# Shaping a minibinder for an ester cyclase

The target is an ester cyclase from Terriglobia, possibly one domain of it: MSEANKTVVRRWFEEVWNQGREAAVDELFAAGAVAHGLGDSELDVHGPAEFKPFVAGIRGSIPDVHFQVEDILSEGDRVAVRILLRGTHTGPGLGVAPTGGRVSIRGIIIVRVLNGQIVEGWNCYDQLGLLRQVGAIPGPGDRDSFLTAS

The starting design is a 70-residue minibinder: SESREARREFERGLEPIANELQSNIRILRLALKIVQRSDEDNAPEIAAEIRAEIRVLSRLRRRVLALLAQ

Folding the sequences together gives this model.
Amino acid sequence: MSEANKTVVRRWFEEVWNQGREAAVDELFAAGAVAHGLGDSELDVHGPAEFKPFVAGIRGSIPDVHFQVEDILSEGDRVAVRILLRGTHTGPGLGVAPTGGRVSIRGIIIVRVLNGQIVEGWNCYDQLGLLRQVGAIPGPGDRDSFLTAS
Amino acid sequence: SESREARREFERGLEPIANELQSNIRILRLALKIVQRSDEDNAPEIAAEIRAEIRVLSRLRRRVLALLAQ
């Protein structure tokens, strides 16, 4: 169905995230696109103008951030991708001073691709784990006991 | 009293966690439907991973909701 759609998604992670090529956001994310499930709020990210500061913030906090595409498949106009995010918290942001801590989290991302651009994205990644790994929220005492008791 | 205020503060922290878990479960179920329709060789392995994660997050969400209901 679409190796072209998979190529758009691979370019997204490589150029926008791994290389920090800001112009790639304009090339690959449609002007009317919406991304769901990013950050710690329920609010969506609309269009390149909102997505660029989001990417810059993460890359500023974790300048060596790298997204590895572990699995990718397409069905119709949608692409499902499993990613592994790695890096080191050496920059400012995330609500705390740089900790030097390593970050490793996984995610599942679904994108809908139309005319070579992402028009909608659904992001499921361990954002609480990211914040915990960098010390922006309480350590494992309260939360790990809660989670491990399930 | 102070113990009632502490309980309210604890419960305020649980609602965002429940909302995040529900959002992630919904997205994982959408991903599972896409993967189950795919004929790509890696689809069964990805589907198994998604099912396992849905089970983990669903158990966590049930516990959070139980704590909110008391």
């Amino acid at each position: 169905m679409s190796e072209a759609n998979k190529t758009v998604v691979r370019r997204w992670f490589e150029e926008v995230w791994n290389q920090g090529r800001e112009a790639a956001v304009d090339e690959l994310f449609a002007a009317g696109a919406v991304a769901h499930g990013l950050g710690d709020s329920e609010l969506d990210v609309h269009g390149p103008a909102e997505f660029k500061p989001f990417v810059a913030g993460i890359r500023g906090s974790i300048p060596d951030v790298h997204f590895q595409v572990e699995d990718i498949l397409s069905e119709g106009d949608r692409v499902a991708v499993r990613i592994l995010l790695r890096g080191t918290h050496t920059g400012p942001g995330l609500g705390v001073a740089p900790t030097g801590g390593r970050v490793s989290i996984r995610g599942i991302i679904i994108v809908r691709v139309l005319n070579g651009q992402i028009v909608e994205g659904w992001n499921c990644y361990d954002q609480l784990g990211l914040l915990r790994q960098v010390g922006a929220i309480p350590g494992p005492g309260d939360r790990d006991s809660f989670l491990t008791a399930s | 009293s102070e113990s009632r205020e502490a309980r309210r503060e604890f419960e305020r922290g649980l609602e965002p966690i429940a909302n995040e878990l529900q959002s992630n479960i919904r997205i994982l179920r959408l991903a599972l439907k896409i993967v189950q329709r795919s004929d790509e060789d890696n689809a069964p392995e990805i589907a198994a991973e998604i099912r396992a994660e849905i089970r983990v997050l669903s158990r966590l969400r049930r516990r959070v909701l139980a704590l909110l209901a008391q």

All structures and outcomes here are model predictions, and none has been tested by experiment.

## The middle of the first helix

The first trial makes four binder mutations: E20H, N24P, I27V and L60M. Glu20 rests on the target's Leu128, Asn24 on Cys124 and Ile27 on the strand from Trp122 to Cys124, while Leu60 grazes Leu147. Are they expected to enhance or reduce affinity?

The expectation is a reduction, and the variant has no reliable placement on the target. Proline is a natural suspect, since it interrupts a helix's backbone hydrogen bonds.

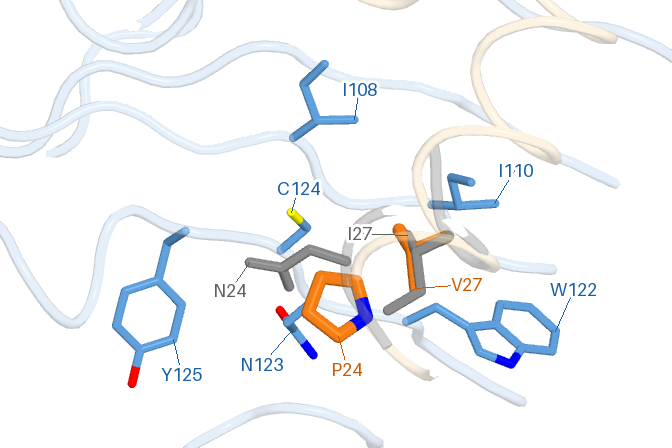
I27V and N24P near the target's Trp122 to Tyr125, with old side chains gray, new ones orange and target residues blue. Dashes in these pictures mark polar contacts in a single prediction; the text counts only contacts that most of the models share.

## The loop and its flanking helices

The next trial, again on the starting design, combines I46V and E49G. Ile46 lies against the target's Asp71 and Leu73, and Glu49 brushes Arg82. Is this a predicted improvement?

No, it is on par and is not kept. Val46 holds the same partners and Gly49 has none, while the binder's Asn42 and Leu60 settle against the target's Leu73 and Leu128. Position 46 apparently tolerates a smaller branched side chain.

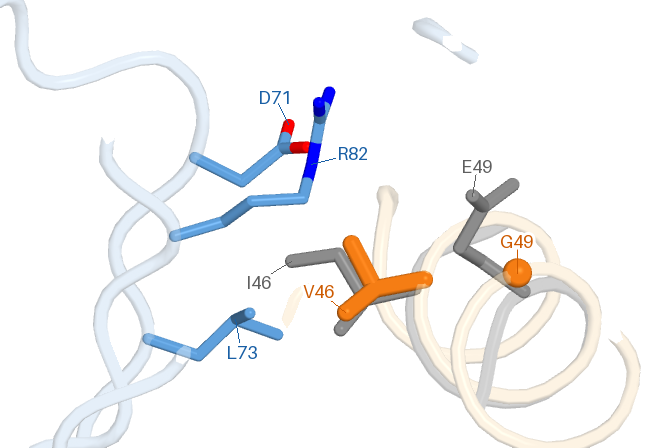
I46V and E49G beside the target's Asp71, Leu73 and Arg82.

Now take E40R with I50L. Glu40, in the binder's loop, forms a salt bridge with the target's Lys6, leans on Leu73 and hydrogen-bonds to the Ser74 backbone. Ile50 just reaches the target's Ile108. Is the binder likely to become stickier?

No, likely less sticky, and its position becomes uncertain. Arginine would put a positive charge beside the target's lysine, a plausible cost, though I50L may contribute.

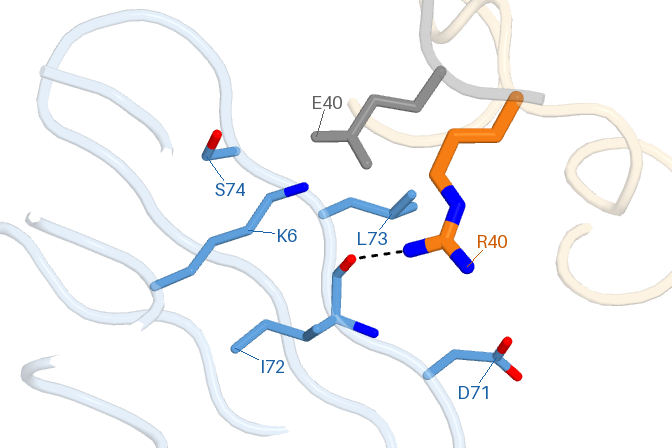
E40R near the target's Lys6, Leu73 and Ser74.

Consider I34L, S38M, E40S and I46Y. Ile34 sits against the target's Arg78 and Ile110, Ser38 skims Leu73 to Glu75, Glu40 pairs with Lys6, and Ile46 covers Asp71 and Leu73. Should you prioritize this variant?

No, predicted binding falls, with no dependable arrangement for the complex. Serine cannot form the salt bridge and tyrosine may crowd its site, but the effects cannot be separated.

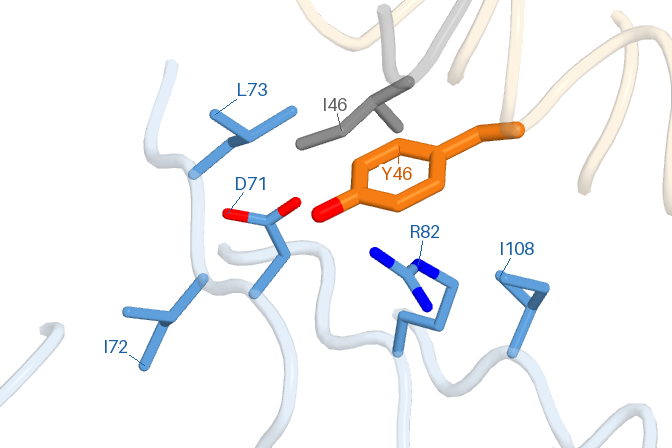
I46Y beside the target's Asp71, Leu73 and Arg82.

Another trial joins L28F, E40A, A43E and L60V. Leu28 contacts the target's Ile108 and Cys124, Glu40 bridges to Lys6, and Ala43 and Leu60 lightly touch Leu73 and Leu147 respectively. Which way is affinity expected to move?

Downward, and the model cannot place the binder with confidence. A glutamate at 43 evidently does not rescue this combination, which removes the loop's acid and adds bulk at 28.

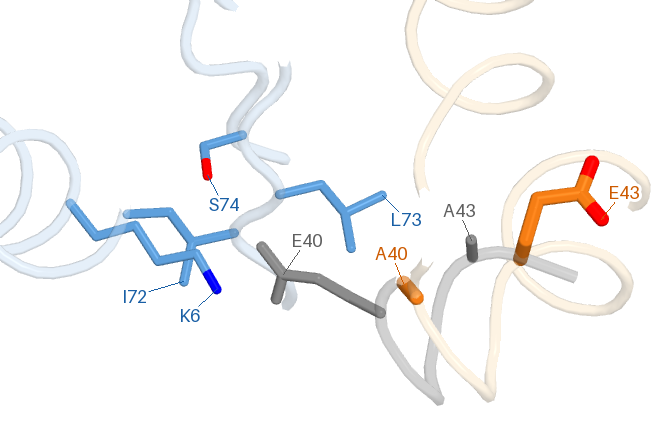
E40A and A43E near the target's Lys6, Leu73 and Ser74.

Still on the starting design, try I27V with E49L. Ile27 lies along the target's Trp122, Asn123 and Cys124, and Glu49 makes only glancing contact with Arg82. Does the prediction show an improvement?

Yes, and this becomes the best design so far. Val27 keeps its partners, Leu49 rests against Arg82, and the binder's Ile50 now meets the target's Ile108. Arginine's long aliphatic stem can accept a hydrophobic neighbor, which may explain the gain, although either mutation could be responsible.

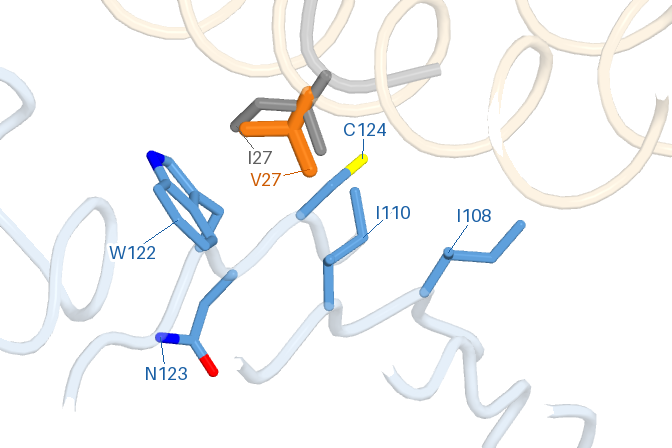
I27V beside the target's Trp122, Asn123 and Cys124.

On this new base come E40Q, A43I and I50T. Glu40 still pairs with the target's Lys6, Ala43 grazes Leu73, and Ile50 sits on Ile108. Is a stickier binder likely?

No, it is likely far less sticky, and no convincing complex emerges. Glutamine has glutamate's shape without its charge, and threonine makes a hydrophobic contact more polar. Either could hurt, as could the bulk at 43.

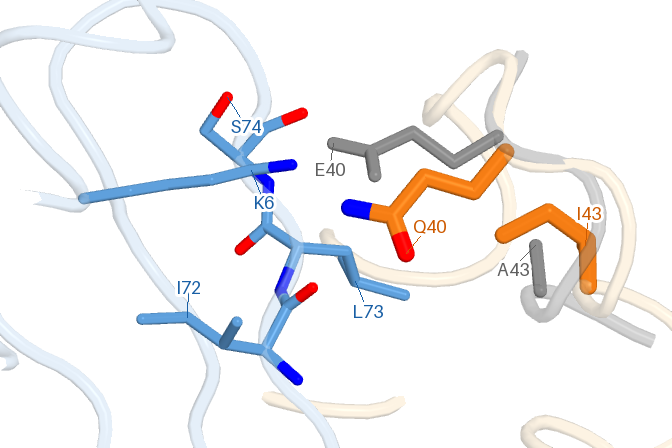
E40Q and A43I, laid onto the earlier design's pose, near the target's Lys6, Leu73 and Ser74.

The following trial pairs R37N with L49F. Arg37 forms a salt bridge with the target's Glu75, and Leu49 lies against Arg82. Is this one to make first?

No, computed binding drops sharply and the placement is unreliable. Asparagine is too short and too neutral to stand in for arginine, and a rigid ring may fit poorly where leucine does well.

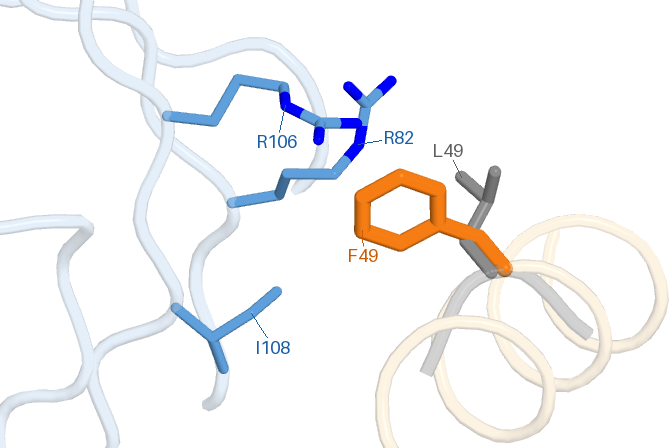
L49F beside the target's Arg82, Arg106 and Ile108.

## Along the target's strands

What about S3G with I34W? Ser3 has no lasting target contact, whereas Ile34 nestles against the target's Arg78 and Ile110. Would you expect higher or lower affinity?

The prediction is much lower, with the binder's position unresolved. Tryptophan may be too large here, though glycine could also loosen the start of the helix.

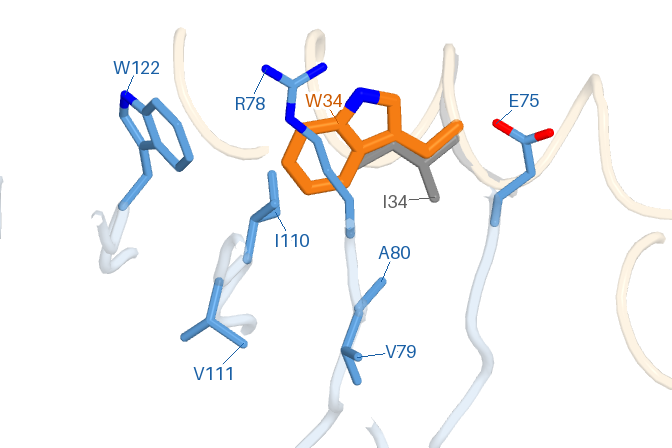
I34W, laid onto the earlier design's pose, near the target's Arg78, Ile110 and Trp122.

Next are V27M, L30R and N42R. Val27 follows the target's Trp122 to Cys124, Leu30 touches Trp122, and Asn42 skims Asp71 to Leu73. Do they improve on the best design so far?

No, they are a large predicted step backward, leaving no trustworthy fit. A longer side chain at 27 and a charge at 30 could each disturb this largely hydrophobic patch.

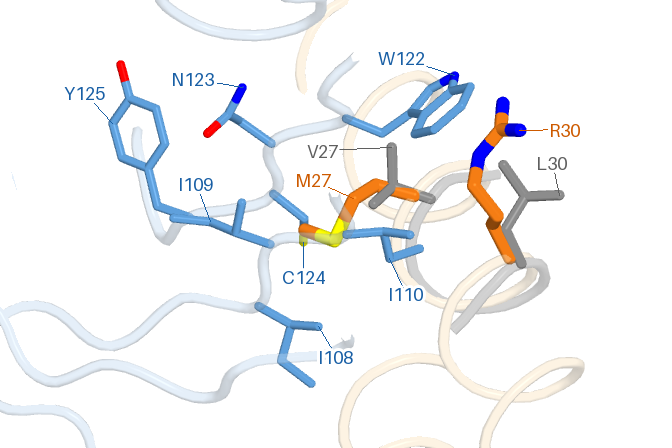
V27M and L30R, laid onto the earlier design's pose, near the target's Ile110, Trp122 and Cys124.

Suppose the trial is R7M, A31G, I34W and E40Q. Arg7 makes no steady target contact, Ala31 and Ile34 share the target's Ile110, and Glu40 holds Lys6. Is the binder likely to stick better?

No, likely much worse, and the model finds no clear way to seat it. I34W and E40Q both recur from earlier losses, while glycine at 31 removes a contacting methyl group and may weaken the helix.

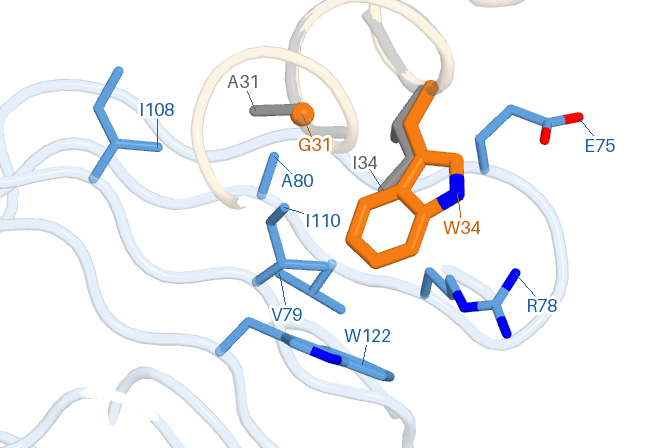
I34W and A31G, laid onto the earlier design's pose, near the target's Arg78, Ile108 and Ile110.

## The outer reaches of the helices

Now come E2M and E20L. Glu2 has no regular partner on the target. In the best design so far, Glu20 touches and hydrogen-bonds to the target's Gln127 and Ser41, the latter through its backbone. Does this variant deserve priority?

Yes, predicted binding rises, and both mutations carry forward. Met2 stays clear of the target, Leu20 lies against Gln127, and the binder's Asn24 gains a hydrogen bond to that glutamine. Leucine may spare the cost of partly burying a charge while its neighbor supplies the polar contact, though E20L is not tested alone.

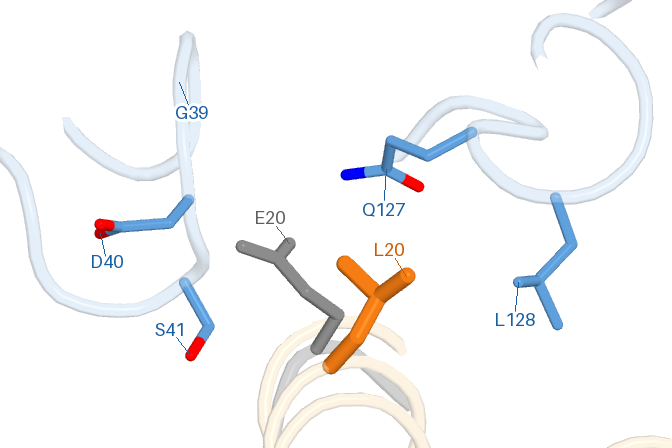
E20L near the target's Ser41, Gln127 and Leu128.

Take L30E and L67R next. Leu30 leans on the target's Trp122 and Leu67 on Phe146. Are these charges expected to enhance affinity?

They are expected to reduce it. Glu30 leaves Trp122 and only brushes Ile110, and the binder's Glu40 loses a hydrogen bond to the target's Ser74. Arg67 keeps its contact with Phe146, so the lost hydrophobic cover at 30 seems the likelier cause.

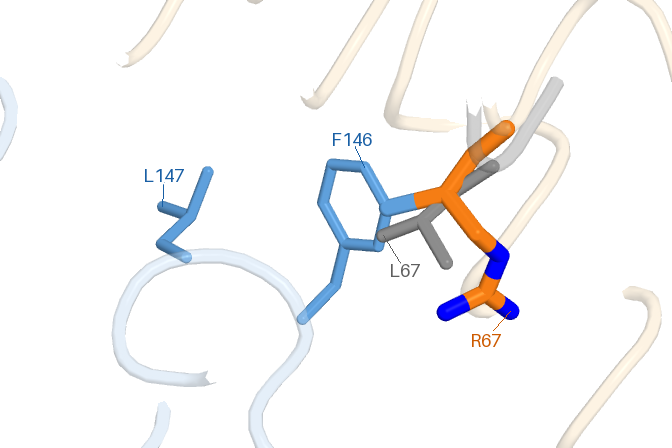
L67R beside the target's Phe146 and Leu147.

## Around Cys124 and Ile110

This trial brings together L28F and E40R. Leu28 contacts the target's Cys124, and Glu40 engages Lys6, Leu73 and Ser74. Is the result modelled as an improvement?

No, it is a big step backward, without a credible docking position. Reversing the loop's charge and enlarging residue 28 are both plausible causes, and each features in an earlier loss.

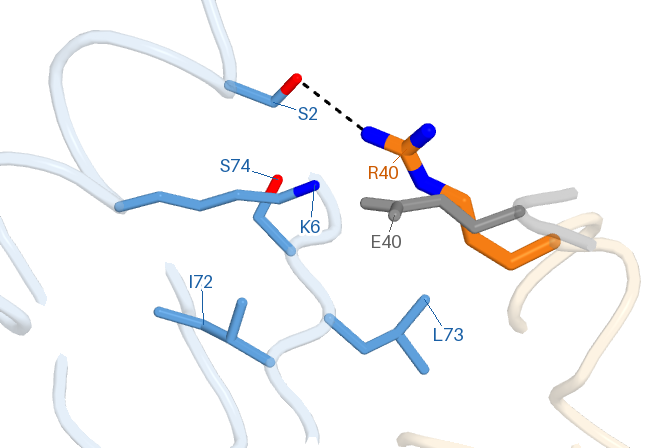
E40R near the target's Lys6, Leu73 and Ser74.

Then there are L28W and A31F. Leu28 meets the target's Cys124, and Ala31 sits against Ile110. Are two aromatic rings likely to make the binder stickier?

No, likely far less sticky, and its placement is in doubt. The helix probably runs too close to the target's strands here to accommodate both.

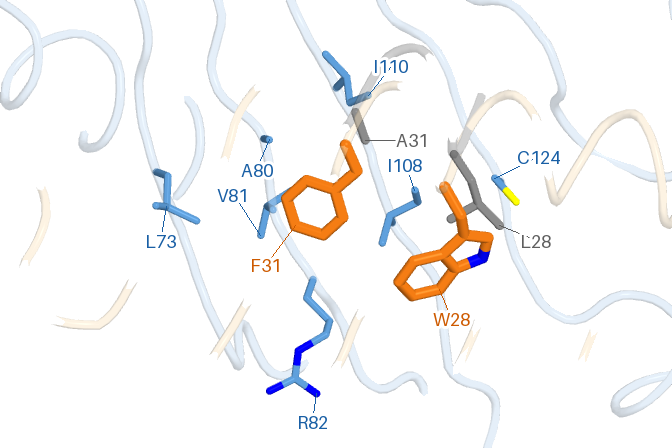
A31F and L28W near the target's Ile108, Ile110 and Cys124.

Compare L28A, L30F and V56S. Leu28 touches the target's Cys124, Leu30 touches Trp122, and Val56 has no persistent target contact. Should this one go to the front of your queue?

Yes, computed binding rises, making it the best design so far. Phe30 spreads across the target's Arg78, Ile110 and Trp122, Ala28 only grazes Ile108, and Ser56 stays off the target. The binder's Glu53 also reaches Ile108. A broad ring seems to suit position 30, and trimming 28 may let the helices settle closer, but the credit cannot be divided.

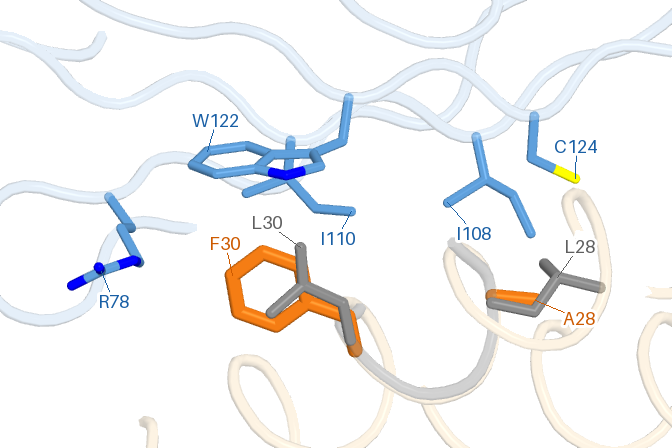
L30F and L28A near the target's Arg78, Ile108, Ile110 and Trp122.

## The rim of the interface

Building on that, the next trial makes S23F, E45R, I46V and L67R. Ser23 and Glu45 have no steady target partners, Ile46 covers the target's Asp71 and Leu73, and Leu67 now just skims Phe146 and Leu147. Is the expected effect enhancing or reducing?

Enhancing, so all four are kept. Phe23 reaches the target's His36 and Gly37, and Arg45 forms a salt bridge with Asp71 despite the like charge of nearby Arg82. Val46 retains its contacts, the binder's Asn42 meets Leu73, and Arg67 leaves the interface. The new ring and salt bridge probably extend the contact surface, though neither is isolated.

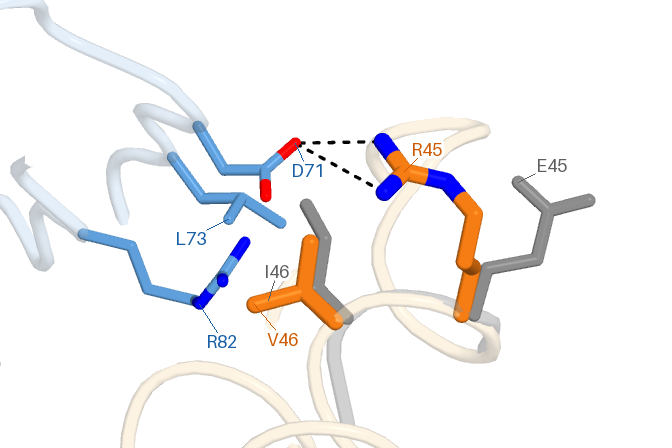
I46V and E45R beside the target's Asp71, Leu73 and Arg82.

What of R4P and R59Q? Neither Arg4 nor Arg59 has a lasting contact with the target. Is this a predicted improvement on the best design so far?

No, it is about level and is not adopted. Both new residues stay off the target, though the binder's Phe10 gains contact with the target's Phe146. Proline is probably easier to tolerate near the start of a helix than in its middle.

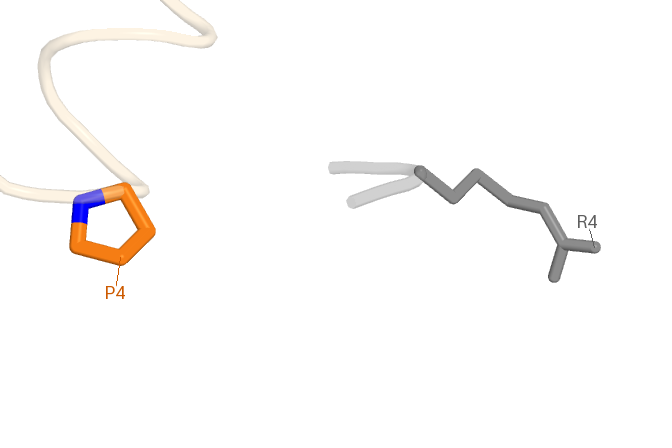
R4P, with the old binder laid onto the new pose and no target residue close enough to draw.

Consider also N19R and Q22R. Asn19 brushes the target's Glu42, and Gln22 has no consistent partner. Are the arginines likely to add stickiness?

No, it is likely unchanged, and they are set aside. Arg19 still only brushes Glu42, and Arg22 finds no partner. A nearby opposite charge seems to offer little unless the side chains actually pair.

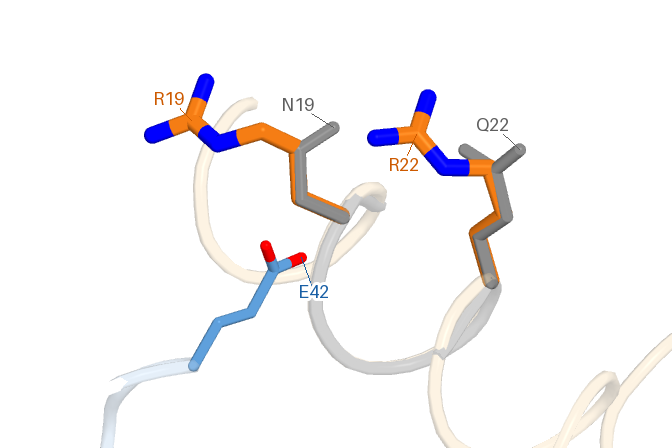
N19R and Q22R near the target's Glu42.

## What this target wants

The best design overall carries E2M, E20L, S23F, I27V, L28A, L30F, E45R, I46V, E49L, V56S and L67R. It is predicted to bind far better than the start, with a confidently modelled interface.

Its sequence is: SMSREARREFERGLEPIANLLQFNIRVARFALKIVQRSDEDNAPRVAALIRAEIRSLSRLRRRVLARLAQ

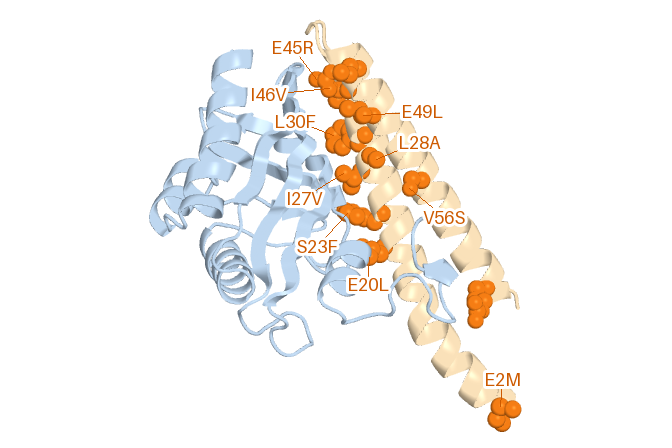
The final complex, with the target pale blue, the binder pale orange and side chains that differ from the start as orange spheres.

The predictions favor a closely fitted hydrophobic face over the target's Ile108, Ile110, Trp122 and Cys124. On the binder, that means valine at 27, small residues at 28 and 31, phenylalanine at 30, and isoleucine at 34 and 50. Leu20, Phe23, Val46 and Leu49 widen the contact, while Leu14 and Val64 meet the target's Phe146.

They also favor well-placed polar partners: the binder's Glu40 for the target's Lys6 and Ser74, Arg37 for Glu75, Arg45 for Asp71, and Asn24 for Gln127 and the Tyr125 backbone.

Every variant that replaces Glu40 fares worse, as do those with aromatic rings at 28, 31, 34, 46 or 49, a charge at 30, or proline at 24. Since mutations always come in groups, these are patterns rather than individually established effects, but they are the changes the predictions suggest avoiding.